# A nanobody against a ROK family protein

The target was a ROK family protein from *Antarcticibacterium* sp. 1MA-6-2, possibly just one domain of it. The site centred on a helix end and the loop leaving it, with a second loop and a neighbouring helix alongside.

Target sequence: MKINKTRPVTIGVDIGGSHVSCAALNHETYKPIPGSLFTGKVDSKASKDSILRQWSEVINKVLLKVENEEISGIGIAMPGPFNYDRGIALFKTNDKYETLYNVSIVQELPKFITLPQLPIRFLNDASSFGIGGGLQYNLGANTRIIALTLGTRFWSSFY

Starting nanobody, 122 residues: QVQLQESGGGLVQAGGSLRLSCAASGTILSLNFVGWYRQAPGKERELVAGITSRGVTIYADSVKGRFTISRDNAKNTVYLQMNSLKPEDTAVYYCAVNDPSARYYRRKSHYWGQGTQVTVSS

Predicted starting complex, target first:
């Protein structure tokens, strides 16, 4: 049954050591939602709650931009060390994000965002580049977010 | 069963203030994102302000600096303090929480209160 099917979007998040970027993509067309890209600075040495608030500030801007769309979930390109299957941060003392050591990001981040029920998936940065390099949409510095959201396995995990 | 009860609306002159309240039963507001939305006649319902379970607040640009959202967890109540009111703030104001069972987000999958009228005269 395919008649009148809704065209959901997926939220892609790229966590860097000093910045976070977030955008929304229509995962059936693989096209970005115009004006949905937001970037923010992050103090990676801050407390757990402060880091999560800084990430969520950017994510919430995207969620607000696409509030009238159906949203299937959030995909996060997360730097290592990280347990991607369980959503647990493993950053060591004196590393960036050290205050997140042994924190379940999958359990804690929803408390800071406007759609706490959305499924969250985590991918390694290296995996997120492999697909985006072949599907350039002229988004410049945001190719990694597109690669994360355009991966076939990533999209299917939200259905 | 979630029920939300708005109160605090009314008629006020431009430049005045009102404080809206949203009290809940059947859910704990401190565990949810709670939004205040408004709908003027002939317009779509829009998010005005929201607060997450960890206290992250968001505001529409049109109300930033004039409106403040807050919560009292002991009373299971969320407030919207509205200062420096303008005639364009005239609308029915609704509080809402996300439906935790929704598979895809859509605005109509929220639980909504019945609304409270705010009228700002010039």
């Amino acid at each position: 049954m395919k008649i009148n099917k809704t065209r959901p979007v997926t939220i892609g998040v790229d966590i860097g050591g000093s910045h976070v970027s977030c955008a929304a993509l229509n995962h059936e067309t693989y096209k970005p939602i115009p004006g949905s890209l937001f970037t923010g600075k992050v103090d990676s040495k801050a407390s757990k709650d402060s880091i999560l608030r800084q990430w969520s500030e950017v994510i919430n801007k995207v969620l607000l931009k696409v509030e009238n769309e159906e949203i299937s979930g959030i995909g996060i390109a997360m730097p290592g060390p990280f347990n991607y299957d369980r959503g647990i941060a493993l950053f060591k003392t004196n590393d960036k994000y050290e205050t997140l050591y042994n924190v379940s990001i999958v359990q804690e981040l929803p408390k800071f965002i406007t759609l706490p029920q959305l499924p969250i998936r985590f991918l390694n940065d290296a995996s997120s580049f492999g697909i985006g390099g072949g599907l350039q949409y002229n988004l410049g510095a945001n190719t990694r977010i597109i690669a994360l959201t355009l991966g076939t396995r990533f999209w299917s995990s939200f259905y | 069963q979630v029920q939300l009860q708005e109160s605090g609306g009314g008629l006020v002159q431009a430049g005045g203030s009102l404080r809206l309240s949203c009290a809940a039963s059947g859910t704990i507001l401190s565990l949810n994102f709670v939004g205040w939305y408004r709908q003027a006649p002939g317009k779509e319902r829009e998010l005005v302000a929201g607060i997450t379970s960890r206290g992250v607040t968001i505001y529409a640009d049109s109300v930033k600096g004039r409106f403040t959202i807050s919560r009292d967890n002991a009373k299971n109540t969320v407030y919207l303090q509205m200062n420096s009111l303008k005639p364009e703030d005239t609308a029915v104001y609704y509080c809402a929480v996300n439906d935790p069972s929704a598979r895809y987000y859509r605005r109509k999958s929220h639980y909504w209160g019945q609304g409270t009228q705010v009228t700002v005269s010039s």

Numbering ran sequentially along each chain, without an antibody scheme. All structures were modelled, and every effect on binding was predicted from those models rather than measured.

At the outset, the binder's CDR2 lay against target Arg53 and the stretch from Lys111 to Thr114, with CDR1 also touching Thr114. CDR3 reached target Leu115, Gln117 and the acidic loop carrying Glu67 and Glu70. Each round made one substitution in the running best binder.

## Round 1: Phe33→Ala

Phe33, in CDR1, rested against target Thr114. With alanine in its place, binding was likely to be poorer.

Ala33 still touched Thr114 and also met target Pro116, while binder Thr52 picked up Thr114. A methyl group probably could not cover this surface as a ring did, and phenylalanine stayed.

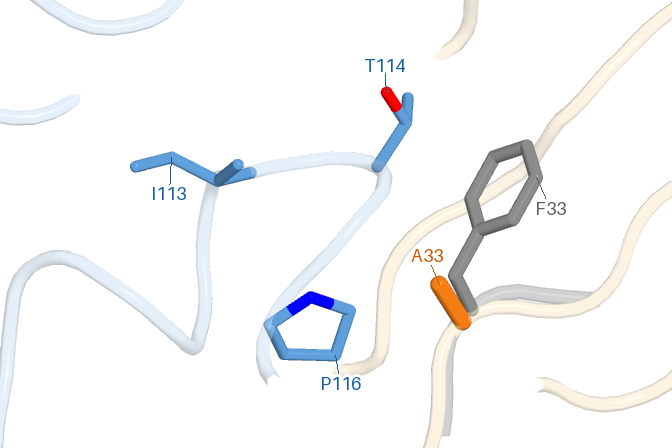
Phe33→Ala beside target Ile113, Thr114 and Pro116, with the old side chain gray, the new one orange and target residues blue. Throughout, dashed lines are the polar contacts of just the one model drawn; the text follows the consensus of the predictions, so the two can differ.

## Round 2: Tyr105→Asn

Tyr105, in CDR3, lay against target Glu67, Ile71 and Leu115 and formed a backbone hydrogen bond with Ile71. Under this variant, the predicted interaction was favoured, and Asn105 was carried forward.

Asn105 had no lasting contact, and binder Arg107 lost its salt bridge to target Glu67. However, binder Phe33 reached target Pro116, and the framework joined in: Glu44 hydrogen-bonded to target Asn68, and the Leu47 backbone to target Glu67. Removing the bulky ring may have let the nanobody settle differently.

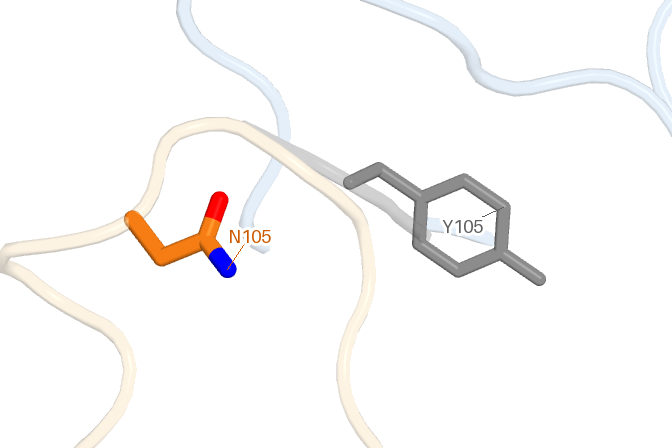
Tyr105→Asn, with the old binder overlaid on the new pose and no target residue near enough to draw.

## Round 3: Ser53→Pro

Binder Ser53, in CDR2, now only grazed target Lys111. Binding of the proline variant was predicted to be far weaker than that of the running best.

Pro53 pressed against Lys111, but binder Glu44 lost target Asn68 and binder Asn98 lost target Pro116. Proline restricts the backbone and lacks both a hydroxyl and an amide hydrogen, so it may have distorted CDR2. Serine was kept.

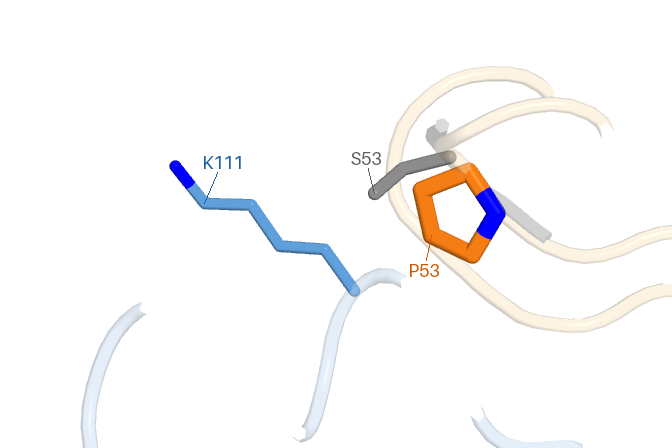
Ser53→Pro next to target Lys111.

## Round 4: Thr52→Ile

Thr52, also in CDR2, hydrogen-bonded to the backbone of target Lys111 and nestled against Phe112 and Ile113. If isoleucine replaced it, binding was likely to be much poorer.

The variant could not be placed reliably on the target. Isoleucine keeps threonine's branching but adds bulk and drops the hydroxyl, which plausibly anchored the loop. Threonine remained.

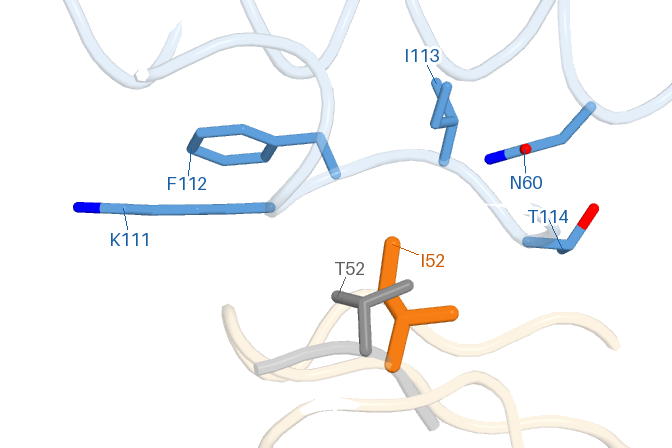
Thr52→Ile among target Asn60, Lys111, Phe112, Ile113 and Thr114.

## Round 5: Asn98→Arg

Asn98, in CDR3, sat against target Pro116. With arginine there, the modelled interaction was disfavoured.

Arg98 met target Leu115 and Gln117 instead, and the nanobody shifted. Binder Phe33 left Pro116, and both framework hydrogen bonds from round 2 disappeared. The long, charged side chain seemed to fit only by displacing the binder, so asparagine stayed.

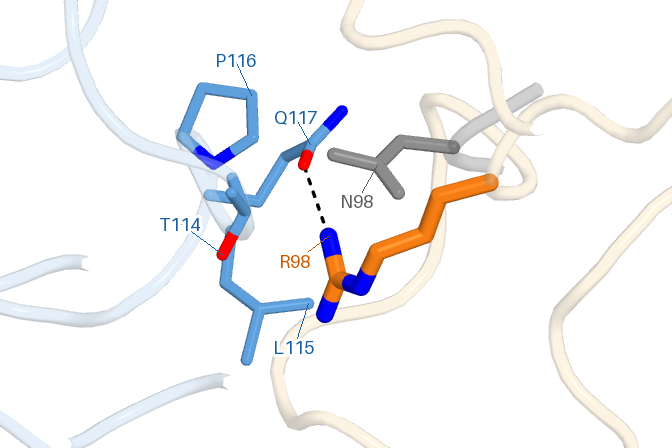
Asn98→Arg alongside target Thr114, Leu115, Pro116 and Gln117.

## Round 6: Phe33→Tyr

Binder Phe33 by now covered target Thr114 and Pro116. The tyrosine variant's predicted binding was on par with that of the running best.

Tyr33 kept both partners, although those framework hydrogen bonds were lost, along with binder Ile58's contact with target Asn60. The ring appeared to be what mattered, with the hydroxyl offering no net benefit. Phenylalanine was retained.

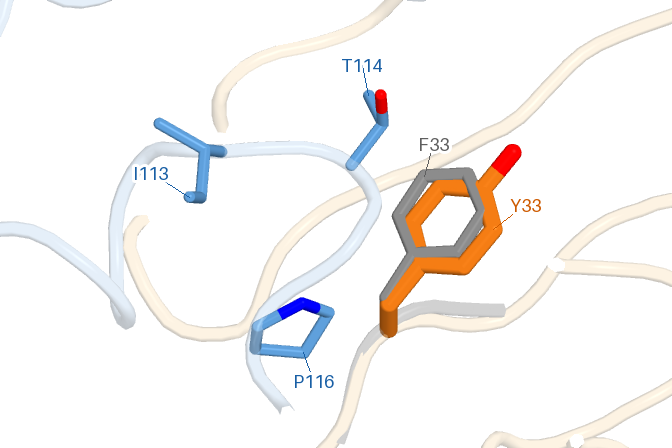
Phe33→Tyr beside target Ile113, Thr114 and Pro116.

## Round 7: Arg54→Tyr

Arg54, in CDR2, formed a salt bridge with target Asp49, hydrogen-bonded to target Arg53 and Lys111 through backbone atoms, and leaned on Lys111 and Phe112. If it became tyrosine, binding was likely to be far poorer.

No dependable bound arrangement emerged. A rigid, neutral ring probably could not replace a flexible chain that both packed and paired with an acid, though these roles were not separated. Arginine stayed.

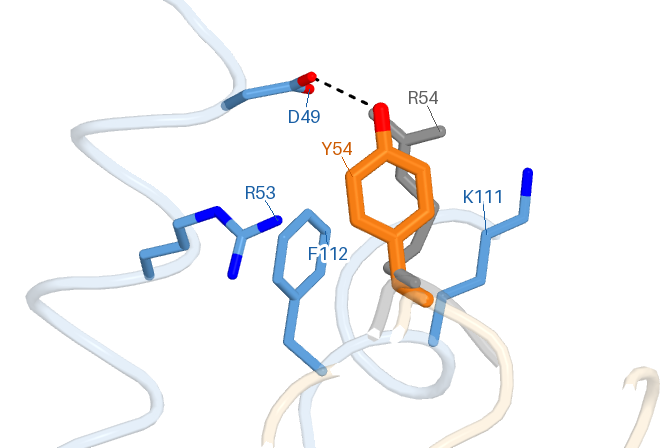
Arg54→Tyr with target Asp49, Arg53, Lys111 and Phe112.

## Round 8: Leu31→Asp

Leu31, in CDR1, made no persistent contact with the target. Under the aspartate variant, the computed interaction was favoured, and Asp31 joined Asn105 in the running best.

Asp31 also stayed clear of the target, and the only new contact was between binder Arg106 and target Ile71. The contacts did not really explain the gain; an indirect effect on loop shape or charge was possible.

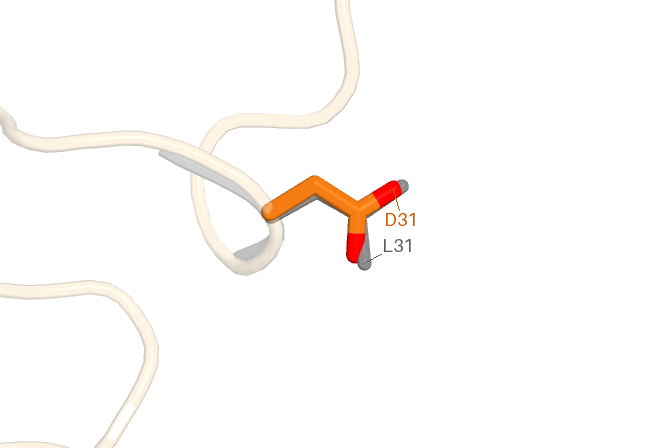
Leu31→Asp, with no target residue near enough to draw.

## Round 9: Gly55→Asp

Gly55, in CDR2, just brushed target Arg53. The aspartate variant was predicted to bind about as well as the running best.

Asp55 likewise only brushed that arginine, forming no salt bridge. Binder Tyr104 gained target Pro119, while binder Arg106 lost target Ile71. The opposite charges were perhaps too loosely placed to help, and glycine remained.

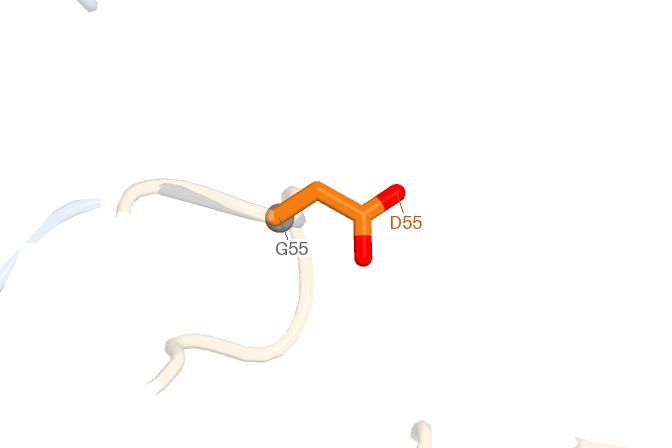
Gly55→Asp, with no target residue within drawing range.

## Round 10: Phe33→Val

Binder Phe33 still lay over target Thr114 and Pro116. With valine substituted, binding was likely to be much poorer.

Val33 touched the same residues, but binder Glu44, Ile58 and Arg106 lost target Asn68, Leu64 and Ile71, respectively. Together with alanine and tyrosine, this suggested that the position needed a broad aromatic face, beyond simple hydrophobicity. Phenylalanine stayed.

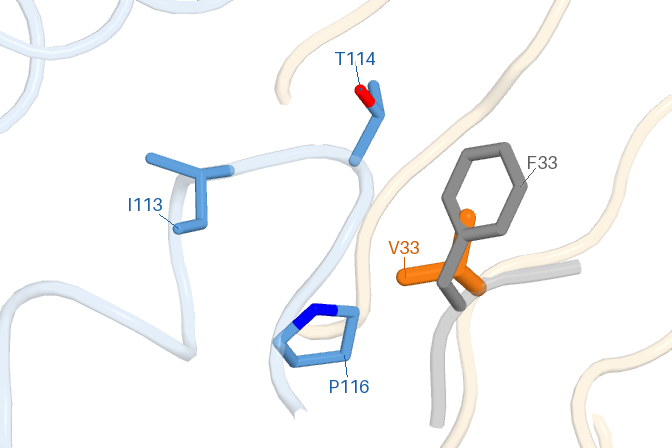
Phe33→Val beside target Ile113, Thr114 and Pro116.

## Round 11: His110→Phe

His110, late in CDR3, had no consistent partner on the target. Under the phenylalanine variant, the predicted interaction was favoured, and Phe110 entered the running best.

The new ring settled against target Leu115. Binder Asn105 and the backbone of binder Pro100 engaged target Gln117, the latter by a hydrogen bond, while binder Arg106 left target Ile71. A nonpolar ring probably suited the leucine better than histidine did, drawing CDR3 onto this loop.

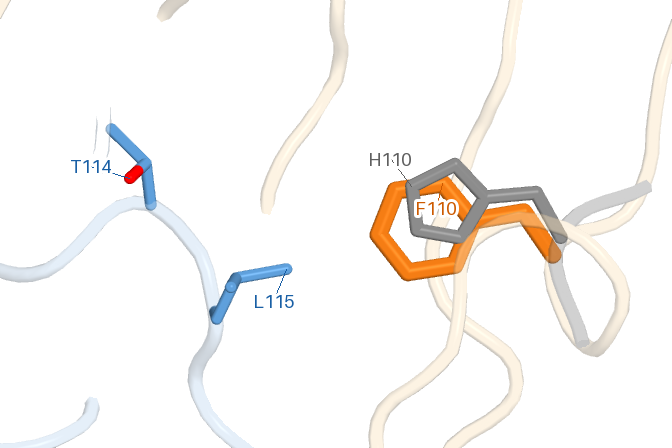
His110→Phe near target Thr114 and Leu115.

## Round 12: Asp99→Ser

Asp99, in CDR3, made only glancing contact with target Gln117. The serine variant's modelled binding was weaker than that of the running best.

Ser99 nevertheless gained a backbone hydrogen bond to Gln117, and binder Thr52 reached target Thr114. These additions left the decline unexplained, although aspartate may have helped hold CDR3 in shape. It was kept.

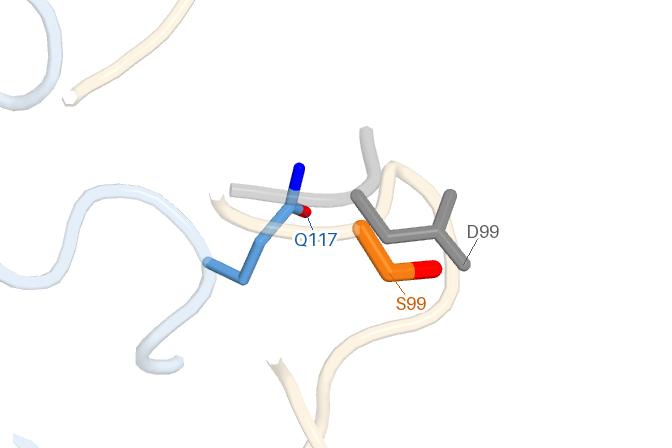
Asp99→Ser next to target Gln117.

## Round 13: Arg107→His

Arg107, in CDR3, hydrogen-bonded to target Asn68. If histidine took its place, binding was likely to be comparable.

His107 found no regular partner, and binder Glu44 also lost its bond to Asn68. Those bonds apparently contributed little, perhaps because water could replace them. Arginine remained.

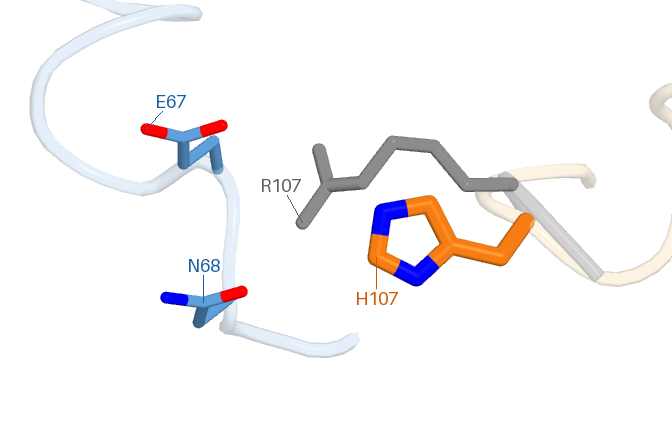
Arg107→His near target Glu67 and Asn68.

## Round 14: Tyr104→His

Tyr104, in CDR3, had no sustained contact with the target at this stage. Under the histidine variant, the predicted interaction was essentially unaffected.

His104 was equally detached, so exchanging the rings probably altered little at the interface. Tyrosine stayed.

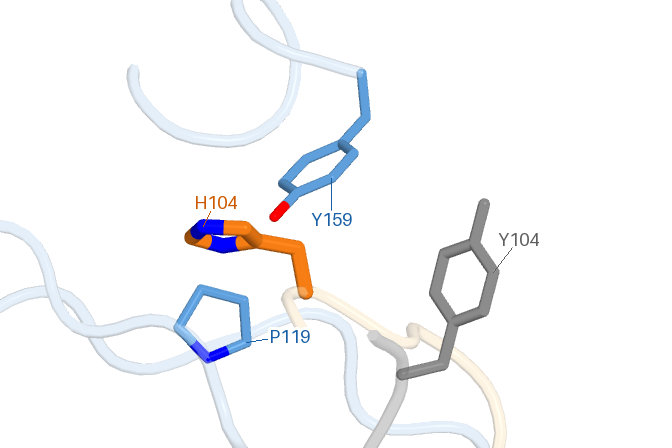
Tyr104→His near target Pro119 and Tyr159, with the old binder overlaid on the new pose.

## Round 15: Thr52→Gly

Binder Thr52 still hydrogen-bonded to the target's Lys111 backbone and rested against Phe112 and Ile113. The glycine variant was predicted to bind far more weakly than the running best.

As with isoleucine, no trustworthy placement was found. Since both a larger and a smaller residue failed, threonine's hydroxyl and compact fit probably mattered here, and it was retained.

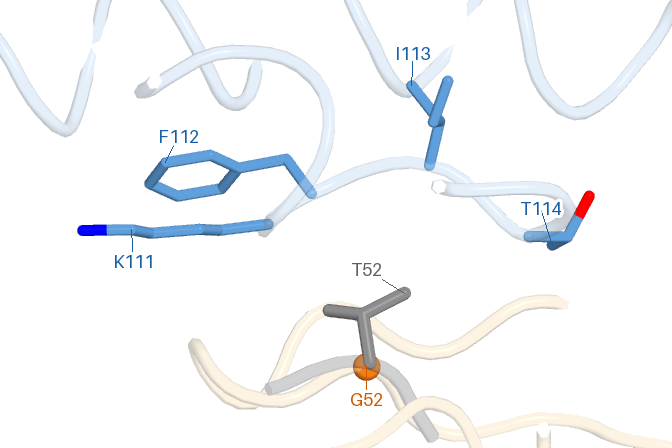
Thr52→Gly with target Lys111, Phe112, Ile113 and Thr114.

## The resulting design

The best design overall carried Leu31→Asp/Tyr105→Asn/His110→Phe. Its interface was modelled with confidence, and its predicted binding was far better than that of the starting nanobody.

Final sequence: QVQLQESGGGLVQAGGSLRLSCAASGTILSDNFVGWYRQAPGKERELVAGITSRGVTIYADSVKGRFTISRDNAKNTVYLQMNSLKPEDTAVYYCAVNDPSARYNRRKSFYWGQGTQVTVSS

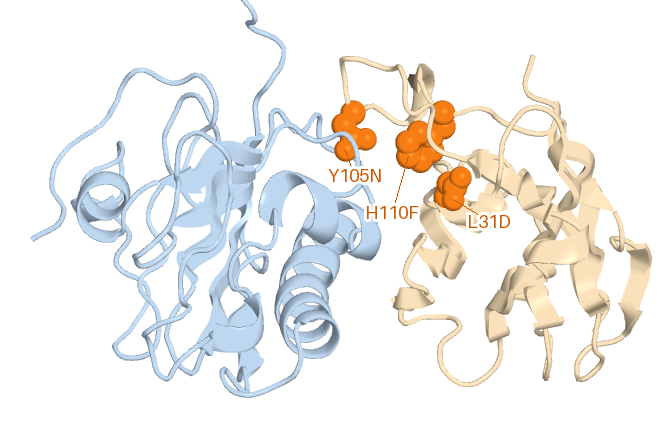
The whole final complex, with the target pale blue, the binder pale orange and side chains that differ from the start as orange spheres.

## What this target wants from a binder

The predictions favoured a CDR2 closely fitted to target Lys111, Phe112 and Ile113: binder Thr52 and Ser53 offering small hydrogen-bonding side chains to the Lys111 backbone, and binder Arg54 lying along Lys111 and Phe112.

On the adjoining loop, they favoured aromatic rings, with binder Phe33 or Tyr33 over target Thr114 and Pro116, and binder Phe110 against target Leu115. Compact, polar Asn98 and Asn105 in the binder suited the same stretch, Asn105 ultimately bonding to the Leu115 backbone. Aspartate was preferred at binder positions 31 and 99, for reasons the contacts left open, while positions 55, 104 and 107 tolerated the substitutions tried.

The predictions argued against replacing binder Thr52, and against proline at binder position 53, tyrosine at 54 or 105, arginine at 98 and small aliphatic side chains at 33.